# Designing a minibinder against a PadR domain

Target, the transcription regulator PadR N-terminal domain-containing protein from Pseudonocardia (possibly a single domain): MSGGDSSLTLTEGAVLGLLVRRPRHGFALAREFDPGQRIGRVLTVRRPLVYRALNNLEARGLVVSGEPESTPLGPSRSPKQVTVAGRVALDDWLATPVRHVRHVRLELLLKLALLDDLGRSVRPLLEAQRDALAPVHRALTEPRPPESGFDALLGIWRTETTSAVMRFLDEAVRLYCDRPSELR

Starting 72-residue minibinder: SELERRIERFAADIFPNDPNQQEAFLEFARRLIASGAARLLGLPGNFRDDDSDIDRFLERLLREFEDFMENQ

Structure prediction before any mutation:
């Protein structure tokens, strides 16, 4: 029963992380999801869904609007700010390893990109992720009764993808976390 | 019009607690439609409420509105 995992979608986590870095109005926030931007390279989100994620975070009290900025010619714009509750929710979510291998590529990479953007260590998440997947990986490498048809292909798929993730996690700790700080 | 009502619903969904922003979006959309520029964003000549081309138009309209608002 992890409270942190049940409280944020991928888009909501990304929005919170971007706003923790600095407050900004919704238009500037939405541009961070363009394909050429760091987050947009990892997470593909249709533009209206970014605004819907922001609206949901506001409705939950994790984000608030700051003082409107006056404009002489157009509507006012309010910067969005993360609340204390929003920072807690984000911190818990960023620390939580991804539960299913099929979600690791997107969700883990997103969490790593956000941690890096915030200047925070990725090592605790990488180690937690390795520990969470080690039992799954071990189970996949144990001898099993022969399978046929699609079940055999699915077994190969699960074994190969899980092994690749484990290799990534080992290399990321070795090359990224155990190297001189200028690479951090 | 049915198109205008669809744009109104979209604006209310995106900016639910900001009626000034909703109206600015609607005014922006009206100007693009009146000028004929909306066809460049993929507005179909024969509007249908459940058409995926309308959804794409609305997303492109939103992006153009963002650019407009950022250049003020």
């Amino acid at each position: 029963m992890s409270g942190g995992d049940s409280s944020l979608t991928l888009t909501e986590g990304a929005v919170l992380g971007l706003l923790v870095r600095r407050p900004r109005h919704g238009f500037a926030l939405a541009r961070e999801f363009d394909p050429g931007q760091r987050i947009g390279r990892v997470l593909t989100v249709r533009r209206p869904l970014v605004y819907r994620a922001l609206n949901n975070l506001e409705a939950r009290g994790l984000v608030v609007s700051g003082e409107p900025e006056s404009t002489p010619l157009g509507p006012s714009r309010s910067p969005k700010q993360v609340t204390v509750a929003g920072r807690v929710a984000l911190d818990d979510w960023l620390a939580t390893p991804v539960r299913h291998v099929r979600h690791v590529r997107l969700e883990l990479l997103l969490k790593l990109a956000l941690l890096d953007d915030l200047g925070r260590s990725v090592r605790p998440l990488l180690e937690a992720q390795r520990d969470a997947l080690a039992p799954v990986h071990r189970a996949l490498t144990e001898p099993r009764p022969p399978e046929s048809g699609f079940d055999a292909l699915l077994g190969i798929w699960r074994t190969e993808t899980t092994s690749a993730v484990m290799r990534f996690l080992d290399e990321a700790v070795r090359l990224y976390c155990d190297r001189p700080s200028e690479l951090r | 019009s049915e198109l205008e009502r669809r744009i109104e619903r979209f604006a209310a969904d995106i900016f639910p607690n900001d009626p000034n922003q909703q109206e600015a979006f609607l005014e922006f959309a009206r100007r693009l439609i009146a000028s004929g520029a909306a066809r460049l964003l993929g507005l179909p000549g024969n509007f249908r409420d459940d058409d995926s081309d309308i959804d794409r138009f609305l997303e492109r309209l939103l992006r153009e509105f963002e650019d407009f608002m950022e250049n003020q």

The target's site combines helix residues, including F27, R31, R47, P48, Y51, R52 and N55, with loop residues such as D34, R46, P75 and R77. All structures and binding effects here are computed, not measured.

Substitutions are always in the binder. Each variant is made from and compared with the current lead, initially the starting design.

## Variant 1

Problem: What does F10Y do in helix 1?

Solution: It is expected to hurt. F10 rests against target P48, and the added hydroxyl may suit that nonpolar contact poorly. The variant has no reliable pose.

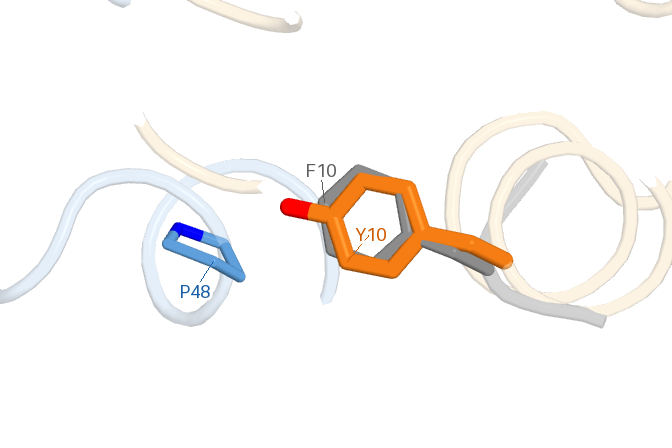
F10Y near target P48, with the old side chain gray, the new one orange and target residues blue. The close-ups each come from a single predicted structure, whose polar contacts are dashed; the text follows the consensus of the predictions, so the two can differ.

## Variant 2

Problem: How does I14G, also in helix 1, fare?

Solution: It underperforms badly in silico. I14 packs against target P48 and Y51, and its backbone hydrogen-bonds to N55. Glycine removes the side chain and may loosen the helix, which could explain why no dependable pose emerges.

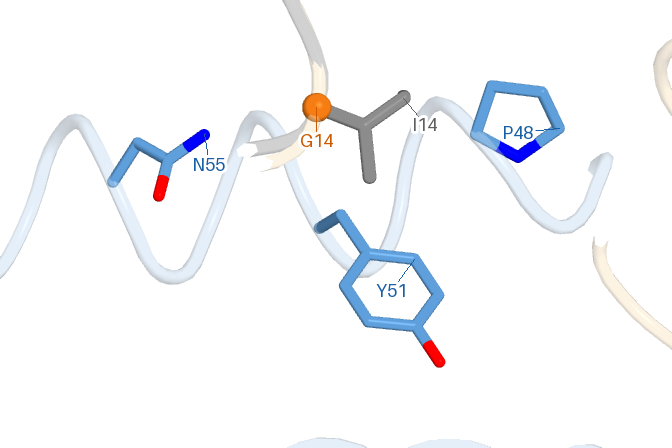
I14G overlaid on the earlier pose, with target P48, Y51 and N55.

## Variant 3

Problem: What follows from F65L, M69P and E70Q in helix 4?

Solution: The trio is predicted to be very harmful. All three original residues touch target F27, and E70 pairs with target R31 and R77. Proline can disrupt helices and glutamine lacks charge, but the pose is uncertain and no single cause stands out.

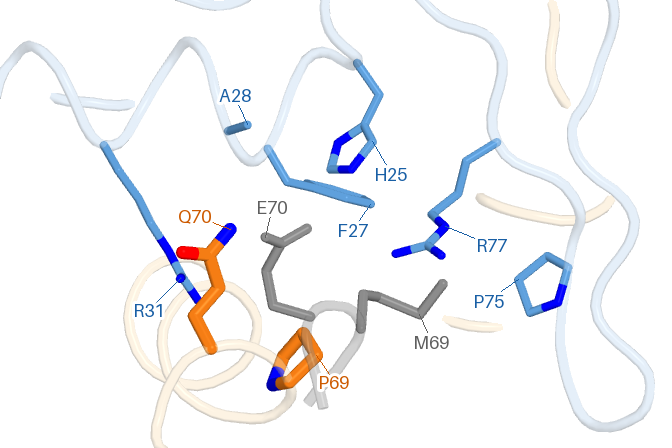
M69P and E70Q overlaid on the earlier pose, with target F27, R31, P75 and R77.

## Variant 4

Problem: How do F15L, in a loop, and R63N and M69L, in helix 4, perform together?

Solution: They are expected to hurt considerably. In the lead, F15 meets target F27 and Y51, R63 pairs with target D34, and M69 lies against target F27, P75 and R77. With the variant's placement unresolved, any of these substitutions could be responsible.

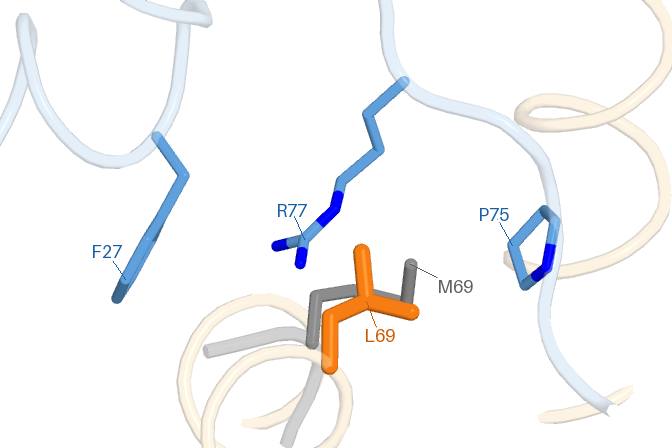
M69L beside target F27, P75 and R77.

## Variant 5

Problem: What about M69E alone?

Solution: This variant underperforms in silico and lacks a trustworthy pose. Glutamate might pair with target R77, but methionine's nonpolar chain probably suits the rings of target F27 and P75 better.

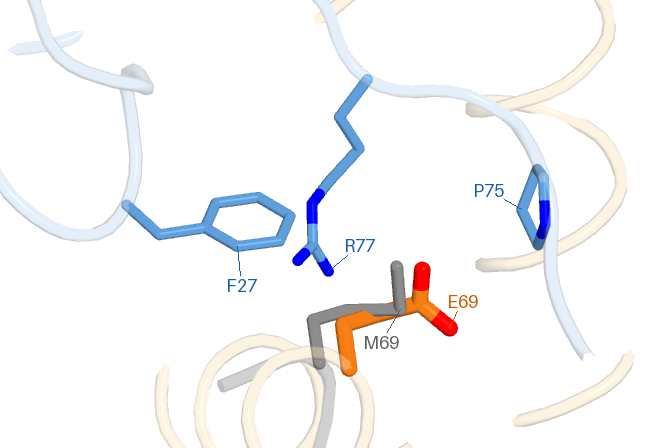
M69E with target F27, P75 and R77.

## Variant 6

Problem: What is the effect of E66W in helix 4?

Solution: It is predicted to be strongly harmful, leaving no clear pose. E66 forms a salt bridge with target R47, hydrogen-bonds to Y51 and touches F27. Tryptophan loses the charge and may be too bulky.

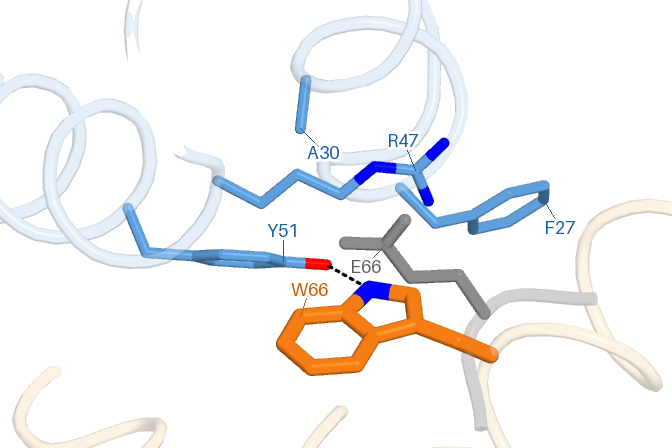
E66W among target F27, A30, R47 and Y51.

## Variant 7

Problem: Does R63D help or hurt?

Solution: It is expected to hurt badly, and its pose is unreliable. R63 sits near the like-charged target R47, but also packs against it and forms a salt bridge with target D34. Aspartate gives up that bridge and may repel D34.

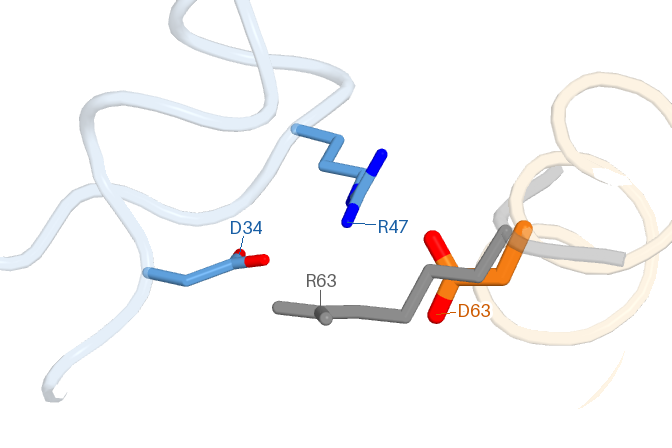
R63D near target D34 and R47.

## Variant 8

Problem: What if F10A accompanies R63D?

Solution: The pair falls far short of the current lead in silico, with no credible pose. Alanine removes the ring that meets target P48, but R63D does poorly alone, so alanine's share is unknown.

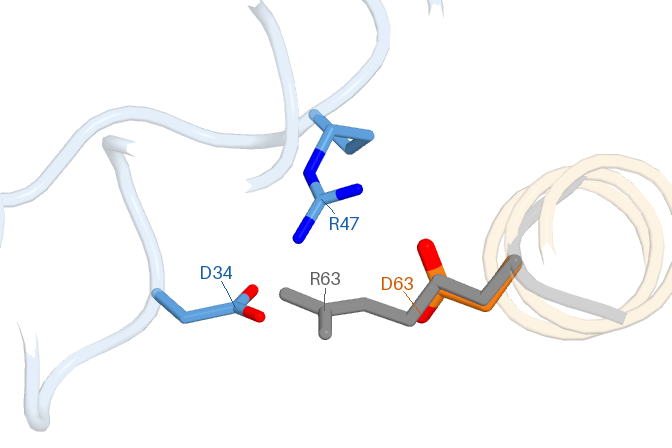
R63D overlaid on the earlier pose, with target D34 and R47.

## Variant 9

Problem: How does E66K compare?

Solution: A large harmful effect is predicted, and the binder cannot be placed with confidence. Lysine puts positive charge where glutamate pairs with target R47. Alongside E66W, this suggests the position needs an acid.

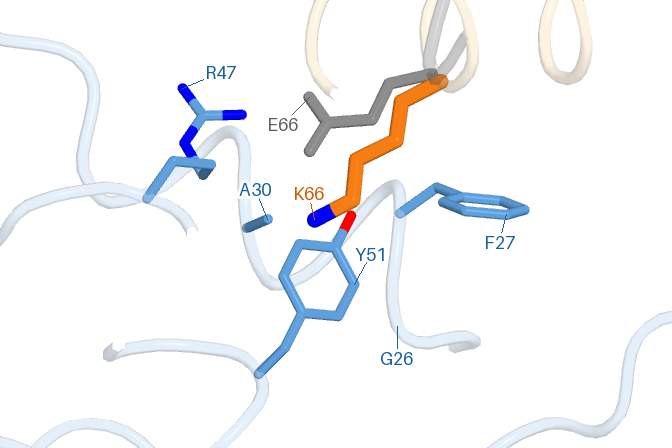
E66K overlaid on the earlier pose, with target F27, R47 and Y51.

## Variant 10

Problem: What do E59N and M69I do in helix 4?

Solution: Together they underperform severely in silico. Asparagine cannot keep E59's salt bridge to target R46, and branched isoleucine may fit target F27 and P75 less well than methionine. No firm pose is available to test either idea.

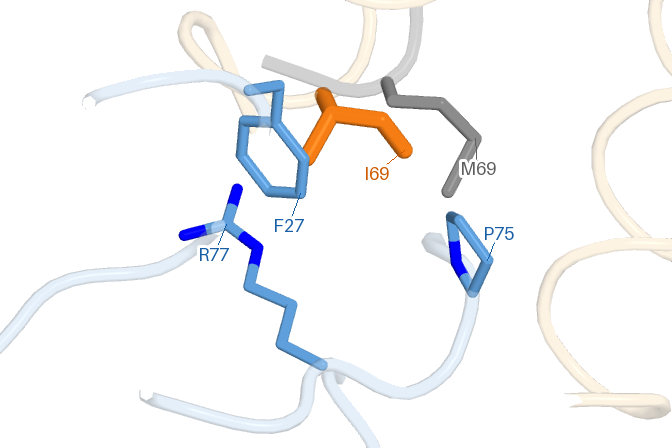
M69I beside target F27, P75 and R77.

## Variant 11

Problem: How does Q21M, in helix 2, fare with E59D?

Solution: The pair is expected to help greatly and becomes the current lead. M21 keeps glutamine's contact with target F27 and adds P75, plausibly a good setting for a nonpolar chain. The shorter D59 stops packing against target R46 but retains the salt bridge and the P48 contact. Neither substitution is tested alone, so the credit cannot be divided.

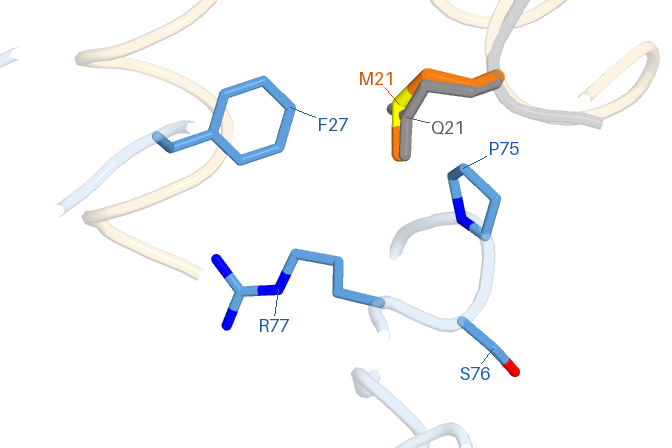
Q21M with target F27, P75, S76 and R77.

## Variant 12

Problem: What happens with L62E in helix 4?

Solution: It is predicted to be highly harmful, with no convincing pose. L62 nestles against target R47, P48 and Y51. Despite the nearby arginine, burying a charge here is probably costly.

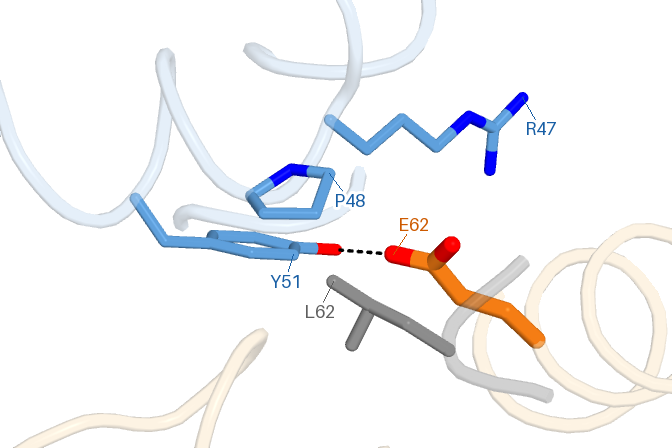
L62E among target R47, P48 and Y51.

## Variant 13

Problem: What results from combining D13P in helix 1 with L62I and E70R?

Solution: The variant underperforms by a wide margin in silico. P13 keeps the backbone hydrogen bond to target N55 but loses the salt bridge to R52. R70 gives up contacts with target F27 and R77 and brings like charge close to R31, while I62 keeps leucine's partners. A few contacts appear elsewhere, but others vanish, including binder D59's bridge to target R46. The lost charge pairs are a plausible, unproven cause.

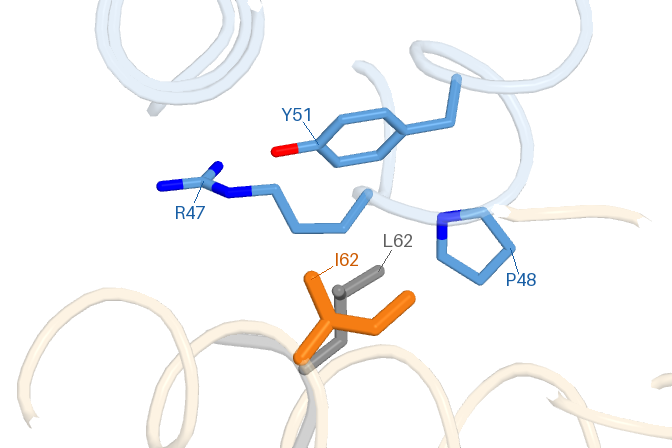
L62I among target R47, P48 and Y51.

## Variant 14

Problem: What does D59N change?

Solution: It is expected to hurt. N59 still touches target P48 but loses the salt bridge to R46, although binder Q72 gains a hydrogen bond to target G74's backbone. Asparagine and aspartate are similar in size, so charge probably makes the difference.

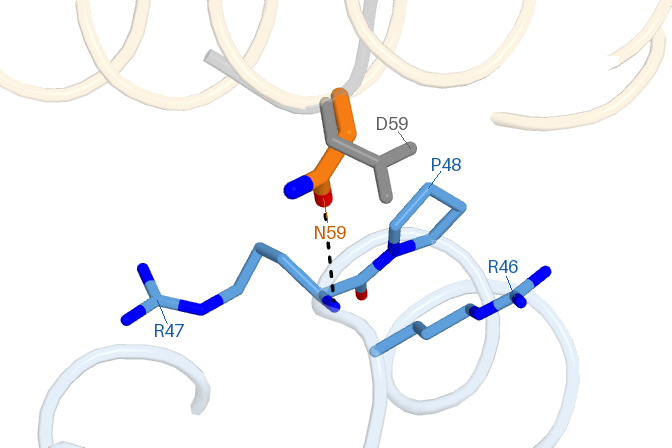
D59N near target R46, R47 and P48.

## Variant 15

Problem: How does the loop substitution F15H perform?

Solution: It underperforms markedly in silico. Histidine keeps the contact with target Y51 but loses F27. Its smaller, more polar ring may be a poorer partner for this aromatic patch.

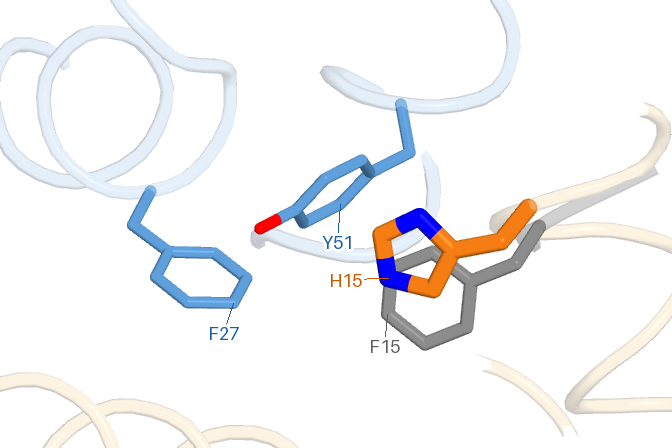
F15H beside target F27 and Y51.

## Variant 16

Problem: What comes of E2D in helix 1, F47N in a loop and E66D?

Solution: The combination is predicted to be helpful and becomes the current lead, retaining Q21M and E59D. D66 preserves glutamate's interactions with target F27, R47 and Y51, while binder positions 2 and 47 make no lasting target contact before or after. Binder E70 switches its salt bridge from target R77 to R31, M69 and Q72 gain packing, and F15 and M21 leave target F27. These shifts do not reveal which substitution helps.

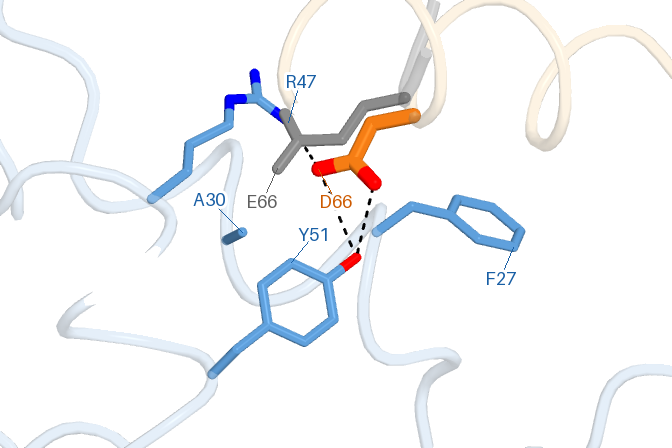
E66D among target F27, A30, R47 and Y51.

## Variant 17

Problem: What is the effect of A24G in helix 2?

Solution: It outperforms the current lead in silico and replaces it. Alanine packs against target P75, whereas glycine only grazes it. Meanwhile, binder M21 gains contact with target R77, F65 with P75 and F68 with L73. Removing the methyl group may let that target loop settle closer.

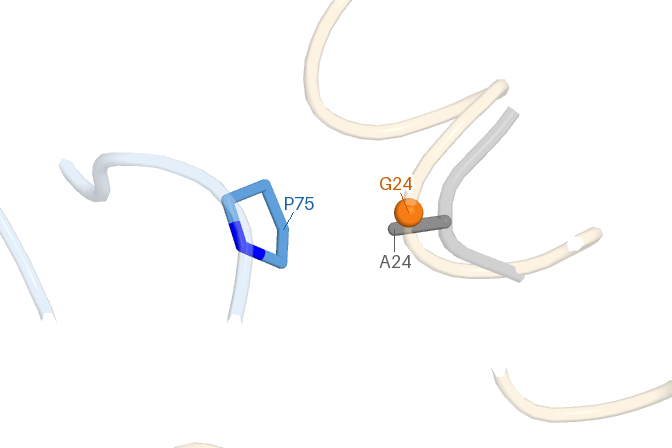
A24G beside target P75.

## What this target wants from a binder

The best design, predicted to bind far better than the start and with a confidently modelled interface, carries E2D, Q21M, A24G, F47N, E59D and E66D: SDLERRIERFAADIFPNDPNMQEGFLEFARRLIASGAARLLGLPGNNRDDDSDIDRFLDRLLREFDDFMENQ

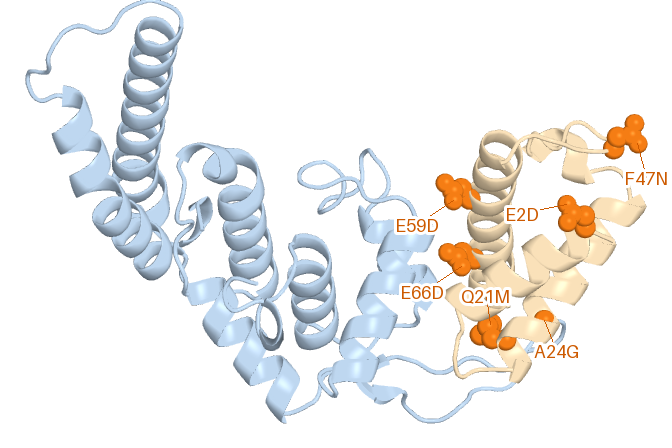
The final complex, with the target pale blue, the binder pale orange and changed side chains as orange spheres.

The predictions favor nonpolar side chains against the target's rings. Binder F10, I14, F15 and L62 cover target P48 and Y51, while M21, F65, F68 and M69 meet the target loop from L73 to R77. Glycine is preferred to alanine at binder position 24, beside that loop.

They also favor matched charges: acids at binder positions 59 and 66 for target R46 and R47, and arginine at 63 for target D34. Binder D13 and E70 pair with target R52 and R31, though their value is tested only in combinations.

The predictions argue against neutralizing binder position 59, reversing the charge at 63 or 66, placing tryptophan at 66, stripping the side chain from 14, or adding polarity at 10, 15, 62 or 69.